User: How does a small protein grip a site made of strands and loops, where exposed valines and aromatic rings sit among polar side chains and backbone groups? The target is a DP-EP family protein from Alteromonadaceae, and the binder is a 72-residue minibinder.

Target: MTTTPPNYNYDVTVDANGAFTITPIDGAPDSPITVSVPNTTITYTLTDNTASNMVFVSPEISDDPNGDLTWQVTNNGKSIVITDSDASKEDHICVKLVAAFVSPDPQIKNDPL

Starting binder: MVRIFINGKEATLLKTEELKDQTSYYVRYYDKELGEEVIYTAFSFKKYPKPMAYYEDDEGNQFFAKNVKIIQ

Backbone model:
């Protein structure tokens, strides 16, 4: 029998100046997030108040010397999921989110320069 | 002329989009493991020094290149 790892969810609003506001959802902890259960997930999702053509891209992860954190951008770029595979000896883990504007026009795939 | 390298190999520039705080480059890249050409979106940011690039699957999942270099 295994204990179900926690899923922490956060809403992220990026304003016109590029400032991030991160809001915990359903009692998720304030930063810095302490992880003590293996395979805990941390999900950040861009809110509807964020520009519709903005997506998460590669984050910057610090204080992960053992390489226990993995991440994946999902939900058409609107979410990023961070998974901690082994938290038995982890200190606080800091993640710097990065977002970028993208073109909504798919014709780039089919219309080379 | 801008040259863009994905995982150490030069990709073909298809389109450039200049924005206030970033420049986006759309490039064609032959991925040997996939056995096909894919379109990467590469980024150069005004306020963040690390360039990055990814391609996207049909579900909107992004797969980031290990190494990206943008040379002007």
């Amino acid at each position: 029998m295994t204990t179900t790892p926690p899923n922490y969810n956060y809403d992220v609003t990026v304003d016109a100046n590029g400032a991030f506001t991160i809001t915990p959802i359903d009692g998720a902890p304030d930063s810095p997030i302490t992880v003590s259960v293996p395979n805990t997930t941390i999900t950040y999702t861009l809110t509807d108040n964020t520009a519709s053509n903005m997506v998460f891209v590669s984050p910057e992860i610090s204080d992960d010397p053992n390489g226990d954190l993995t991440w994946q951008v999902t939900n058409n770029g609107k979410s990023i999921v961070i998974t901690d595979s082994d938290a038995s000896k982890e200190d606080h883990i800091c993640v710097k989110l990065v977002a970028a504007f993208v073109s909504p026009d798919p014709q780039i795939k089919n219309d080379p320069l | 002329m801008v040259r863009i390298f994905i995982n150490g190999k030069e990709a073909t520039l298809l389109k450039t989009e200049e924005l206030k705080d970033q420049t986006s480059y759309y490039v064609r890249y032959y991925d040997k493991e996939l056995g096909e050409e894919v379109i990467y979106t590469a980024f150069s940011f005004k306020k963040y020094p690390k360039p990055m690039a990814y391609y996207e699957d049909d579900e909107g999942n992004q797969f980031f290149a290990k190494n990206v270099k943008i040379i002007q």

Expert: It has to cover the greasy patches while leaving buried polar groups with partners. All structures and outcomes here are computed, and none comes from an experiment.

User: What does R28M do? The binder's Arg28, in strand 3, only grazes target Pro112.

Expert: It is predicted to impair binding severely. The complex cannot be placed reliably, and losing so faint a contact does not explain why.

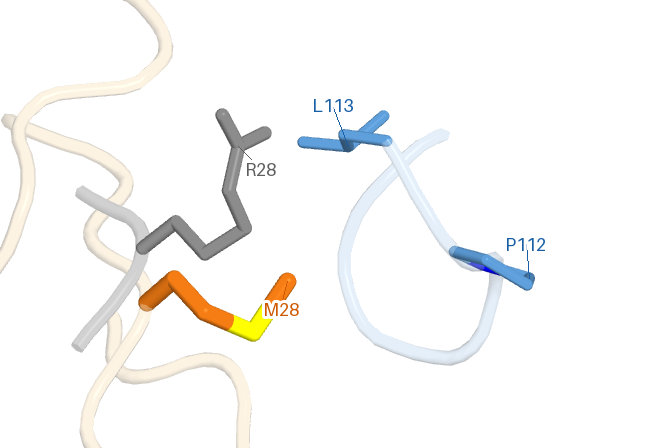
R28M near target Pro112 and Leu113, with the old side chain gray, the new one orange and the target's residues blue. Only one of the repeated predictions is pictured each time, with dashes for its possible hydrogen bonds; the text follows the consensus of the predictions, so the two can differ.

User: And R28W+E56Y? Besides Arg28, it replaces Glu56 in strand 5, which brushes target Asn76.

Expert: Predicted affinity decreases, and the docking is uncertain. Two large rings may be hard to accommodate, but their effects cannot be separated.

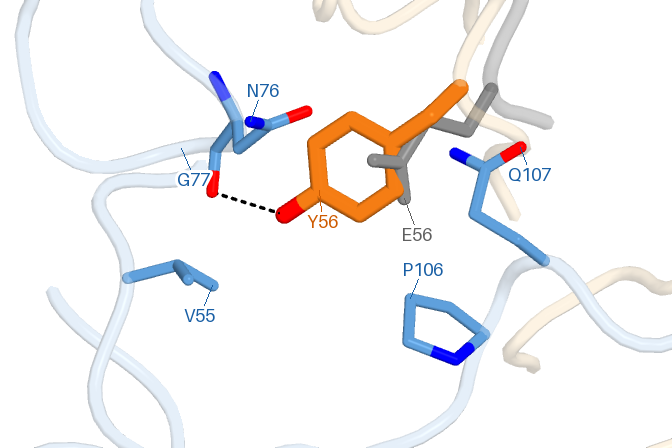
E56Y with target Val55, Asn76 and Gly77.

User: What about Q22R+M52R? Loop residue Gln22 contacts target Ala100 and Phe101 and hydrogen-bonds to the latter's backbone. Met52, in strand 5, rests on target Val57 and Ser58.

Expert: Predicted affinity falls sharply, with no dependable binding geometry. Disturbing the Gln22 hydrogen bond could matter, though either mutation might be responsible.

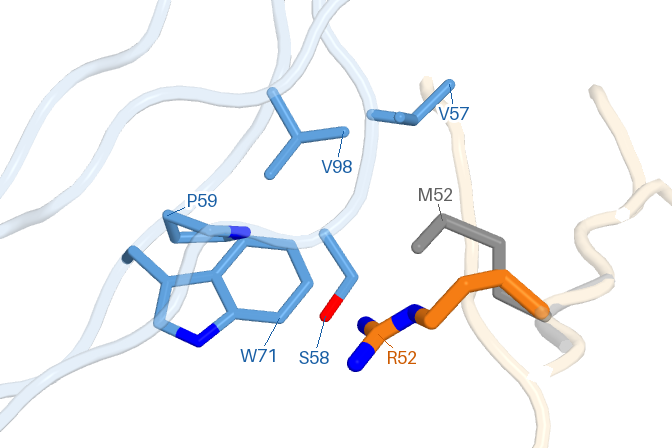
M52R laid onto the earlier design's pose, near target Val57, Ser58 and Trp71.

User: S24L+M52Q also replaces Met52, along with strand 3's Ser24, which just reaches target Phe101.

Expert: This design is predicted to impair binding greatly, and its placement is unresolved. Glutamine may cover Val57 less well than methionine, but neither mutation is isolated.

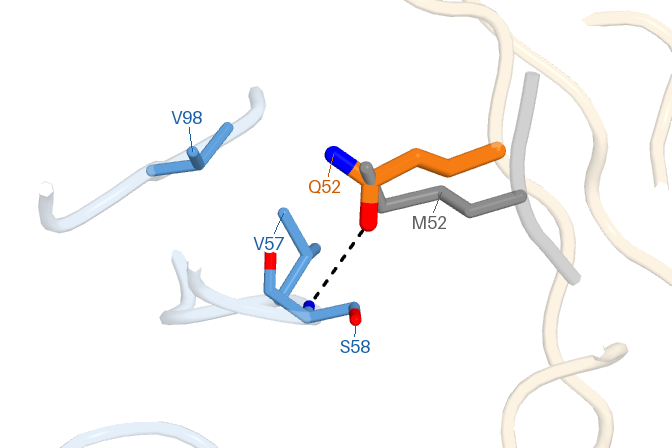
M52Q with target Val57, Ser58 and Val98.

User: How does Y26M+Q62I fare? Tyr26, in strand 3, hydrogen-bonds to the backbone of target Ser103 and contacts Ile108. Gln62, in strand 6, skims target Val55, Phe56, Val73 and Gly77.

Expert: Predicted affinity decreases, and no trustworthy arrangement emerges. Methionine lacks tyrosine's hydroxyl, and isoleucine may fit poorly, so there are two possible causes.

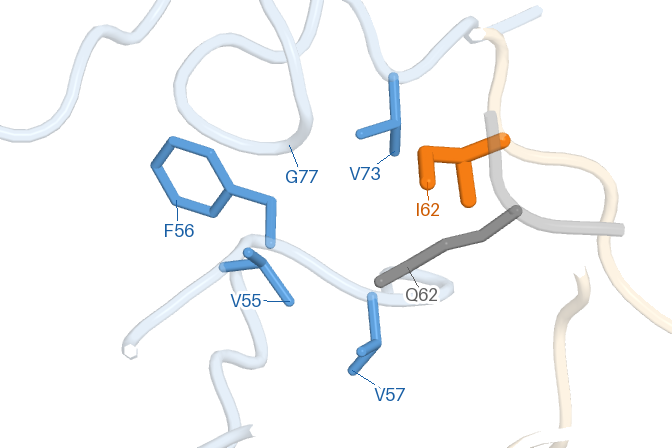
Q62I with target Val55, Phe56, Val73 and Gly77.

User: And Q62A+F64I? Phe64, also in strand 6, lies against target Val57, Ser58, Trp71 and Val73.

Expert: Predicted binding is about unchanged, so the parent sequence stays. Ala62 meets Val73, and Ile64 keeps all of phenylalanine's partners except Ser58. Binder Tyr54 gains target Val55 and Val102, and Glu56 hydrogen-bonds to Asn76, perhaps offsetting the smaller side chains.

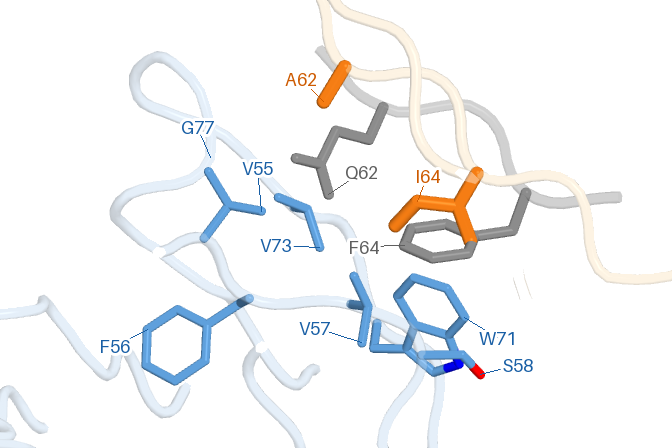
Q62A+F64I with target Val57, Ser58, Trp71 and Val73.

User: What if Gln62, with its light contacts, is replaced alone, as Q62V?

Expert: That is predicted to impair binding and leaves the pose in doubt. Valine, like isoleucine, branches right next to the backbone, a shape that may not suit this spot.

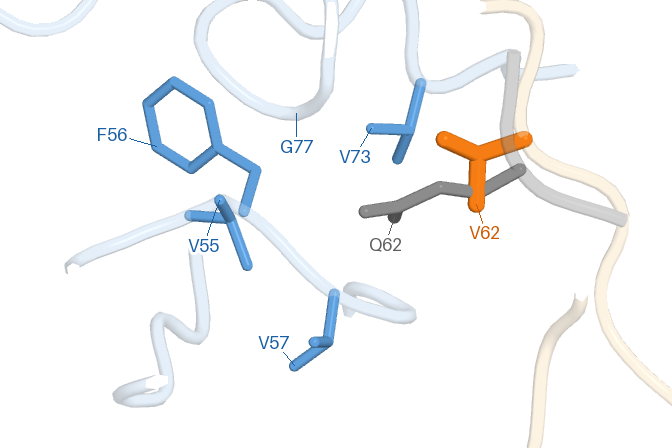
Q62V with target Val55, Val73 and Gly77.

User: What about L14F+F45H? Leu14, in strand 2, contacts target Pro112 and Leu113, while loop residue Phe45 covers target Ala100.

Expert: Predicted affinity drops, without a reliable model of the complex. Histidine may be too polar for Ala100, or phenylalanine too bulky at position 14.

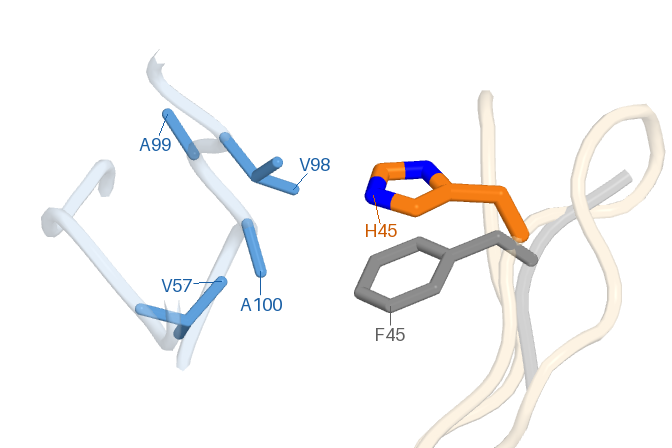
F45H laid onto the earlier design's pose, near target Val57, Val98 and Ala100.

User: F45L+Q62L changes the residue over Ala100 and the one skimming Val73. What follows?

Expert: The pair is predicted to improve binding and becomes the parent sequence. Leu45 still covers Ala100. Leu62 nestles against Val73 and Gly77, with its backbone hydrogen-bonding to target Gln72 and to the backbone of Val73. Binder Glu17 also gains a hydrogen bond to Ser103, and Leu19 reaches Val102. Leucine branches farther out than valine, which may let strand 6 settle against the target, though the two mutations share the credit.

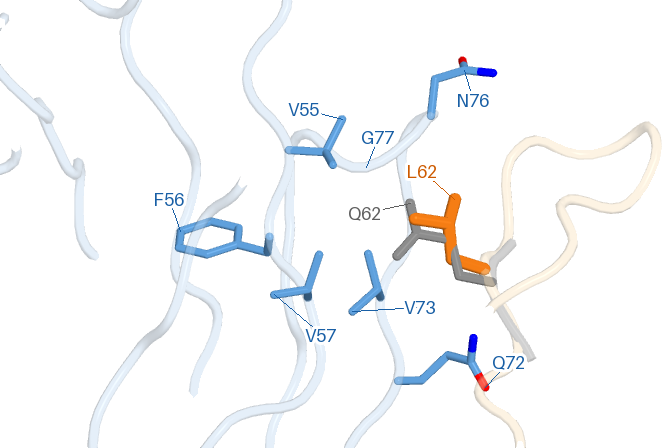
Q62L with target Gln72, Val73 and Gly77.

User: What does R28M do in this parent sequence, where Arg28 has no lasting target contact?

Expert: Predicted affinity holds steady, and the mutation is not kept. Met28 makes no lasting contact either. Its earlier cost evidently depends on the surrounding sequence.

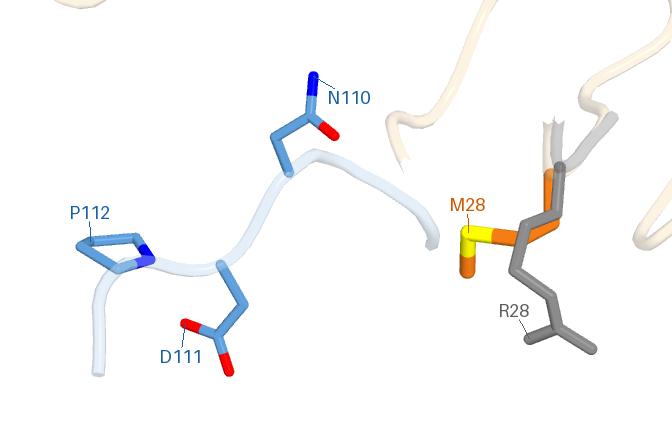
R28M near target Asn110, Asp111 and Pro112.

User: And L19K? Leu19, in a loop, contacts target Phe101 and Val102.

Expert: Predicted binding barely moves, so Leu19 stays. Lysine keeps Phe101, probably through its hydrocarbon stem, but loses Val102. Gains elsewhere, including a salt bridge from binder Lys15 to target Asp105, may compensate.

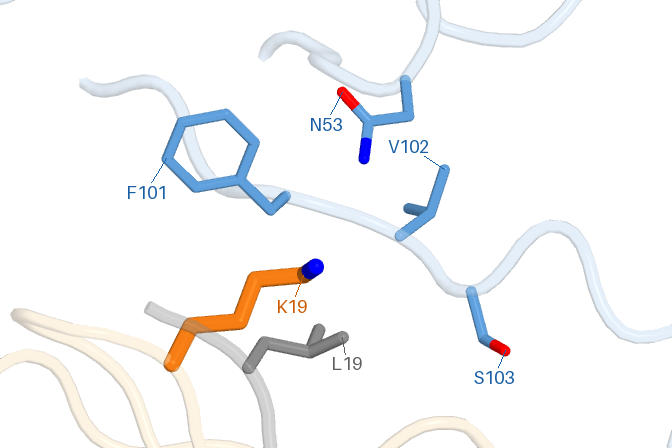
L19K with target Phe101, Val102 and Ser103.

User: What about S24L alone, replacing the serine that grazes Phe101?

Expert: Predicted affinity increases, and the mutation joins the parent sequence. Leu24 sits against Val102 and Ser103, and Tyr54 also reaches Val102, although Glu17 and Gln22 lose some packing. Leucine probably buries nonpolar surface that serine leaves open. This casts suspicion on M52Q in the earlier pair, but the backgrounds differ.

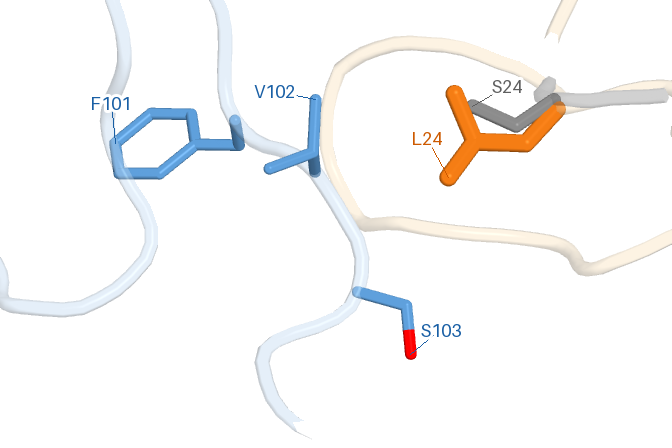
S24L with target Phe101, Val102 and Ser103.

User: How about G60Q+F64V? Gly60, in strand 6, makes backbone-to-backbone hydrogen bonds with target Asn75 and Asn76, and Phe64 covers the patch around Trp71.

Expert: Predicted affinity decreases steeply, and the binder finds no convincing position. A side chain at 60 might disrupt the backbone pairing, or valine might be too small at 64, where isoleucine is tolerated in another design.

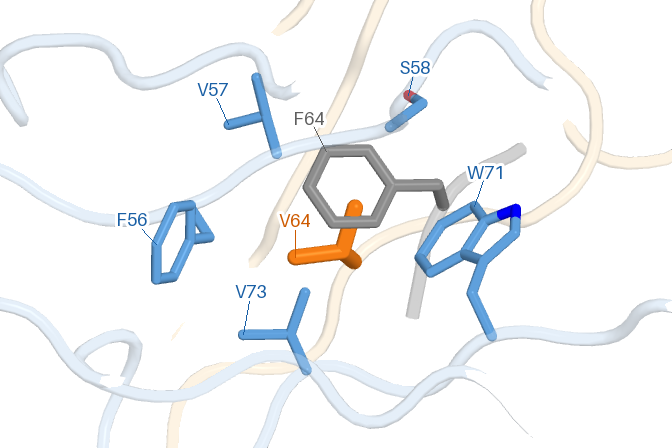
F64V with target Val57, Ser58, Trp71 and Val73.

User: And K32E, at a loop lysine with no persistent target contact?

Expert: Predicted binding is essentially the same, and the parent sequence stands. Glu32 also stays clear of the target, which probably explains why reversing the charge matters little.

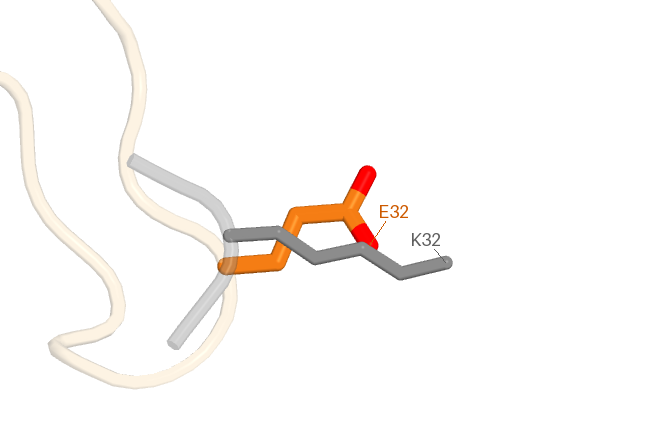
K32E, with no target residue close enough to be drawn.

User: What does M52R do alone? Met52 still rests on Val57 and Ser58.

Expert: It is predicted to improve binding and is carried forward. Arg52 keeps the Val57 contact, hydrogen-bonds to both the side chain and backbone of Ser58, and forms a salt bridge with target Glu60. Binder Tyr48 also gains target Lys96. Arginine seems to suit this boundary, with its stem over nonpolar surface and its tip reaching polar partners that glutamine may miss. The earlier loss with Q22R+M52R could reflect Q22R or the different background.

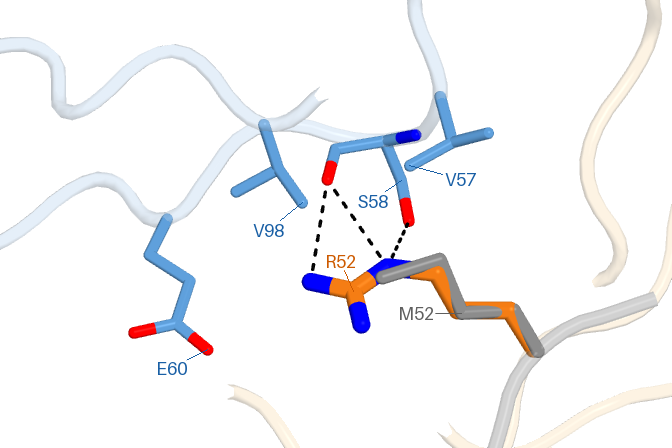
M52R with target Val57, Ser58 and Glu60.

User: And F43N? Phe43, in strand 4, leans on target Val57.

Expert: This is predicted to impair binding heavily, so Phe43 stays. Asn43 loses Val57 and only brushes Ala100. Leu19 and Tyr54 lose Val102, and binder Phe63 loses Gln72. The ring probably supports the surrounding interface in a way a small amide cannot.

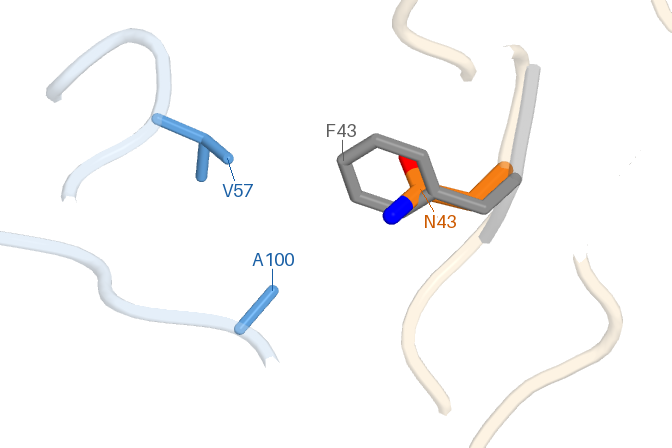
F43N with target Val57 and Ala100.

User: Which design is best overall?

Expert: The one carrying S24L+F45L+M52R+Q62L. Its predicted affinity is far above the starting binder's, and its interface is modelled with confidence.

Final binder: MVRIFINGKEATLLKTEELKDQTLYYVRYYDKELGEEVIYTAFSLKKYPKPRAYYEDDEGNLFFAKNVKIIQ

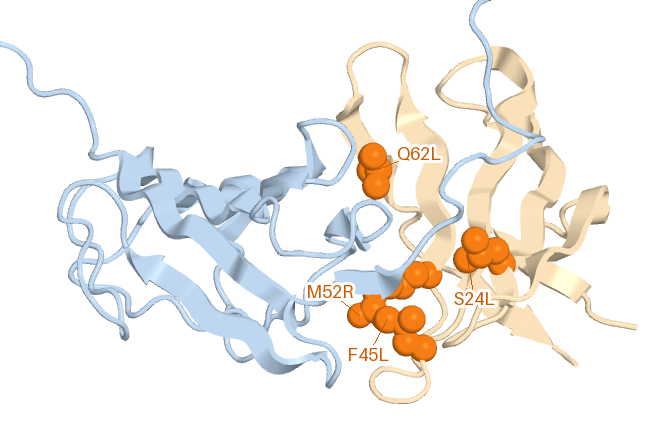
The whole final complex, with the target pale blue, the binder pale orange and side chains that differ from the start as orange spheres.

User: What does this target want from a binder?

Expert: The predictions favor nonpolar cover for two patches. Binder Phe43, Leu62 and Phe64 cover the one formed by target Val57, Trp71 and Val73, while Leu19, Leu24, Leu45 and Tyr54 cover Ala100 through Val102. Polar contacts border them: Arg52 with target Ser58 and Glu60, Gln22 with the Phe101 backbone, and the backbones of Gly60 and Leu62 with the target's.

The predictions argue against a small polar residue at 43 and valine, possibly also isoleucine, at 62. Replacing Gln22, Tyr26 or Gly60, or shrinking Phe64 to valine, looks risky, though that evidence comes only from paired mutations.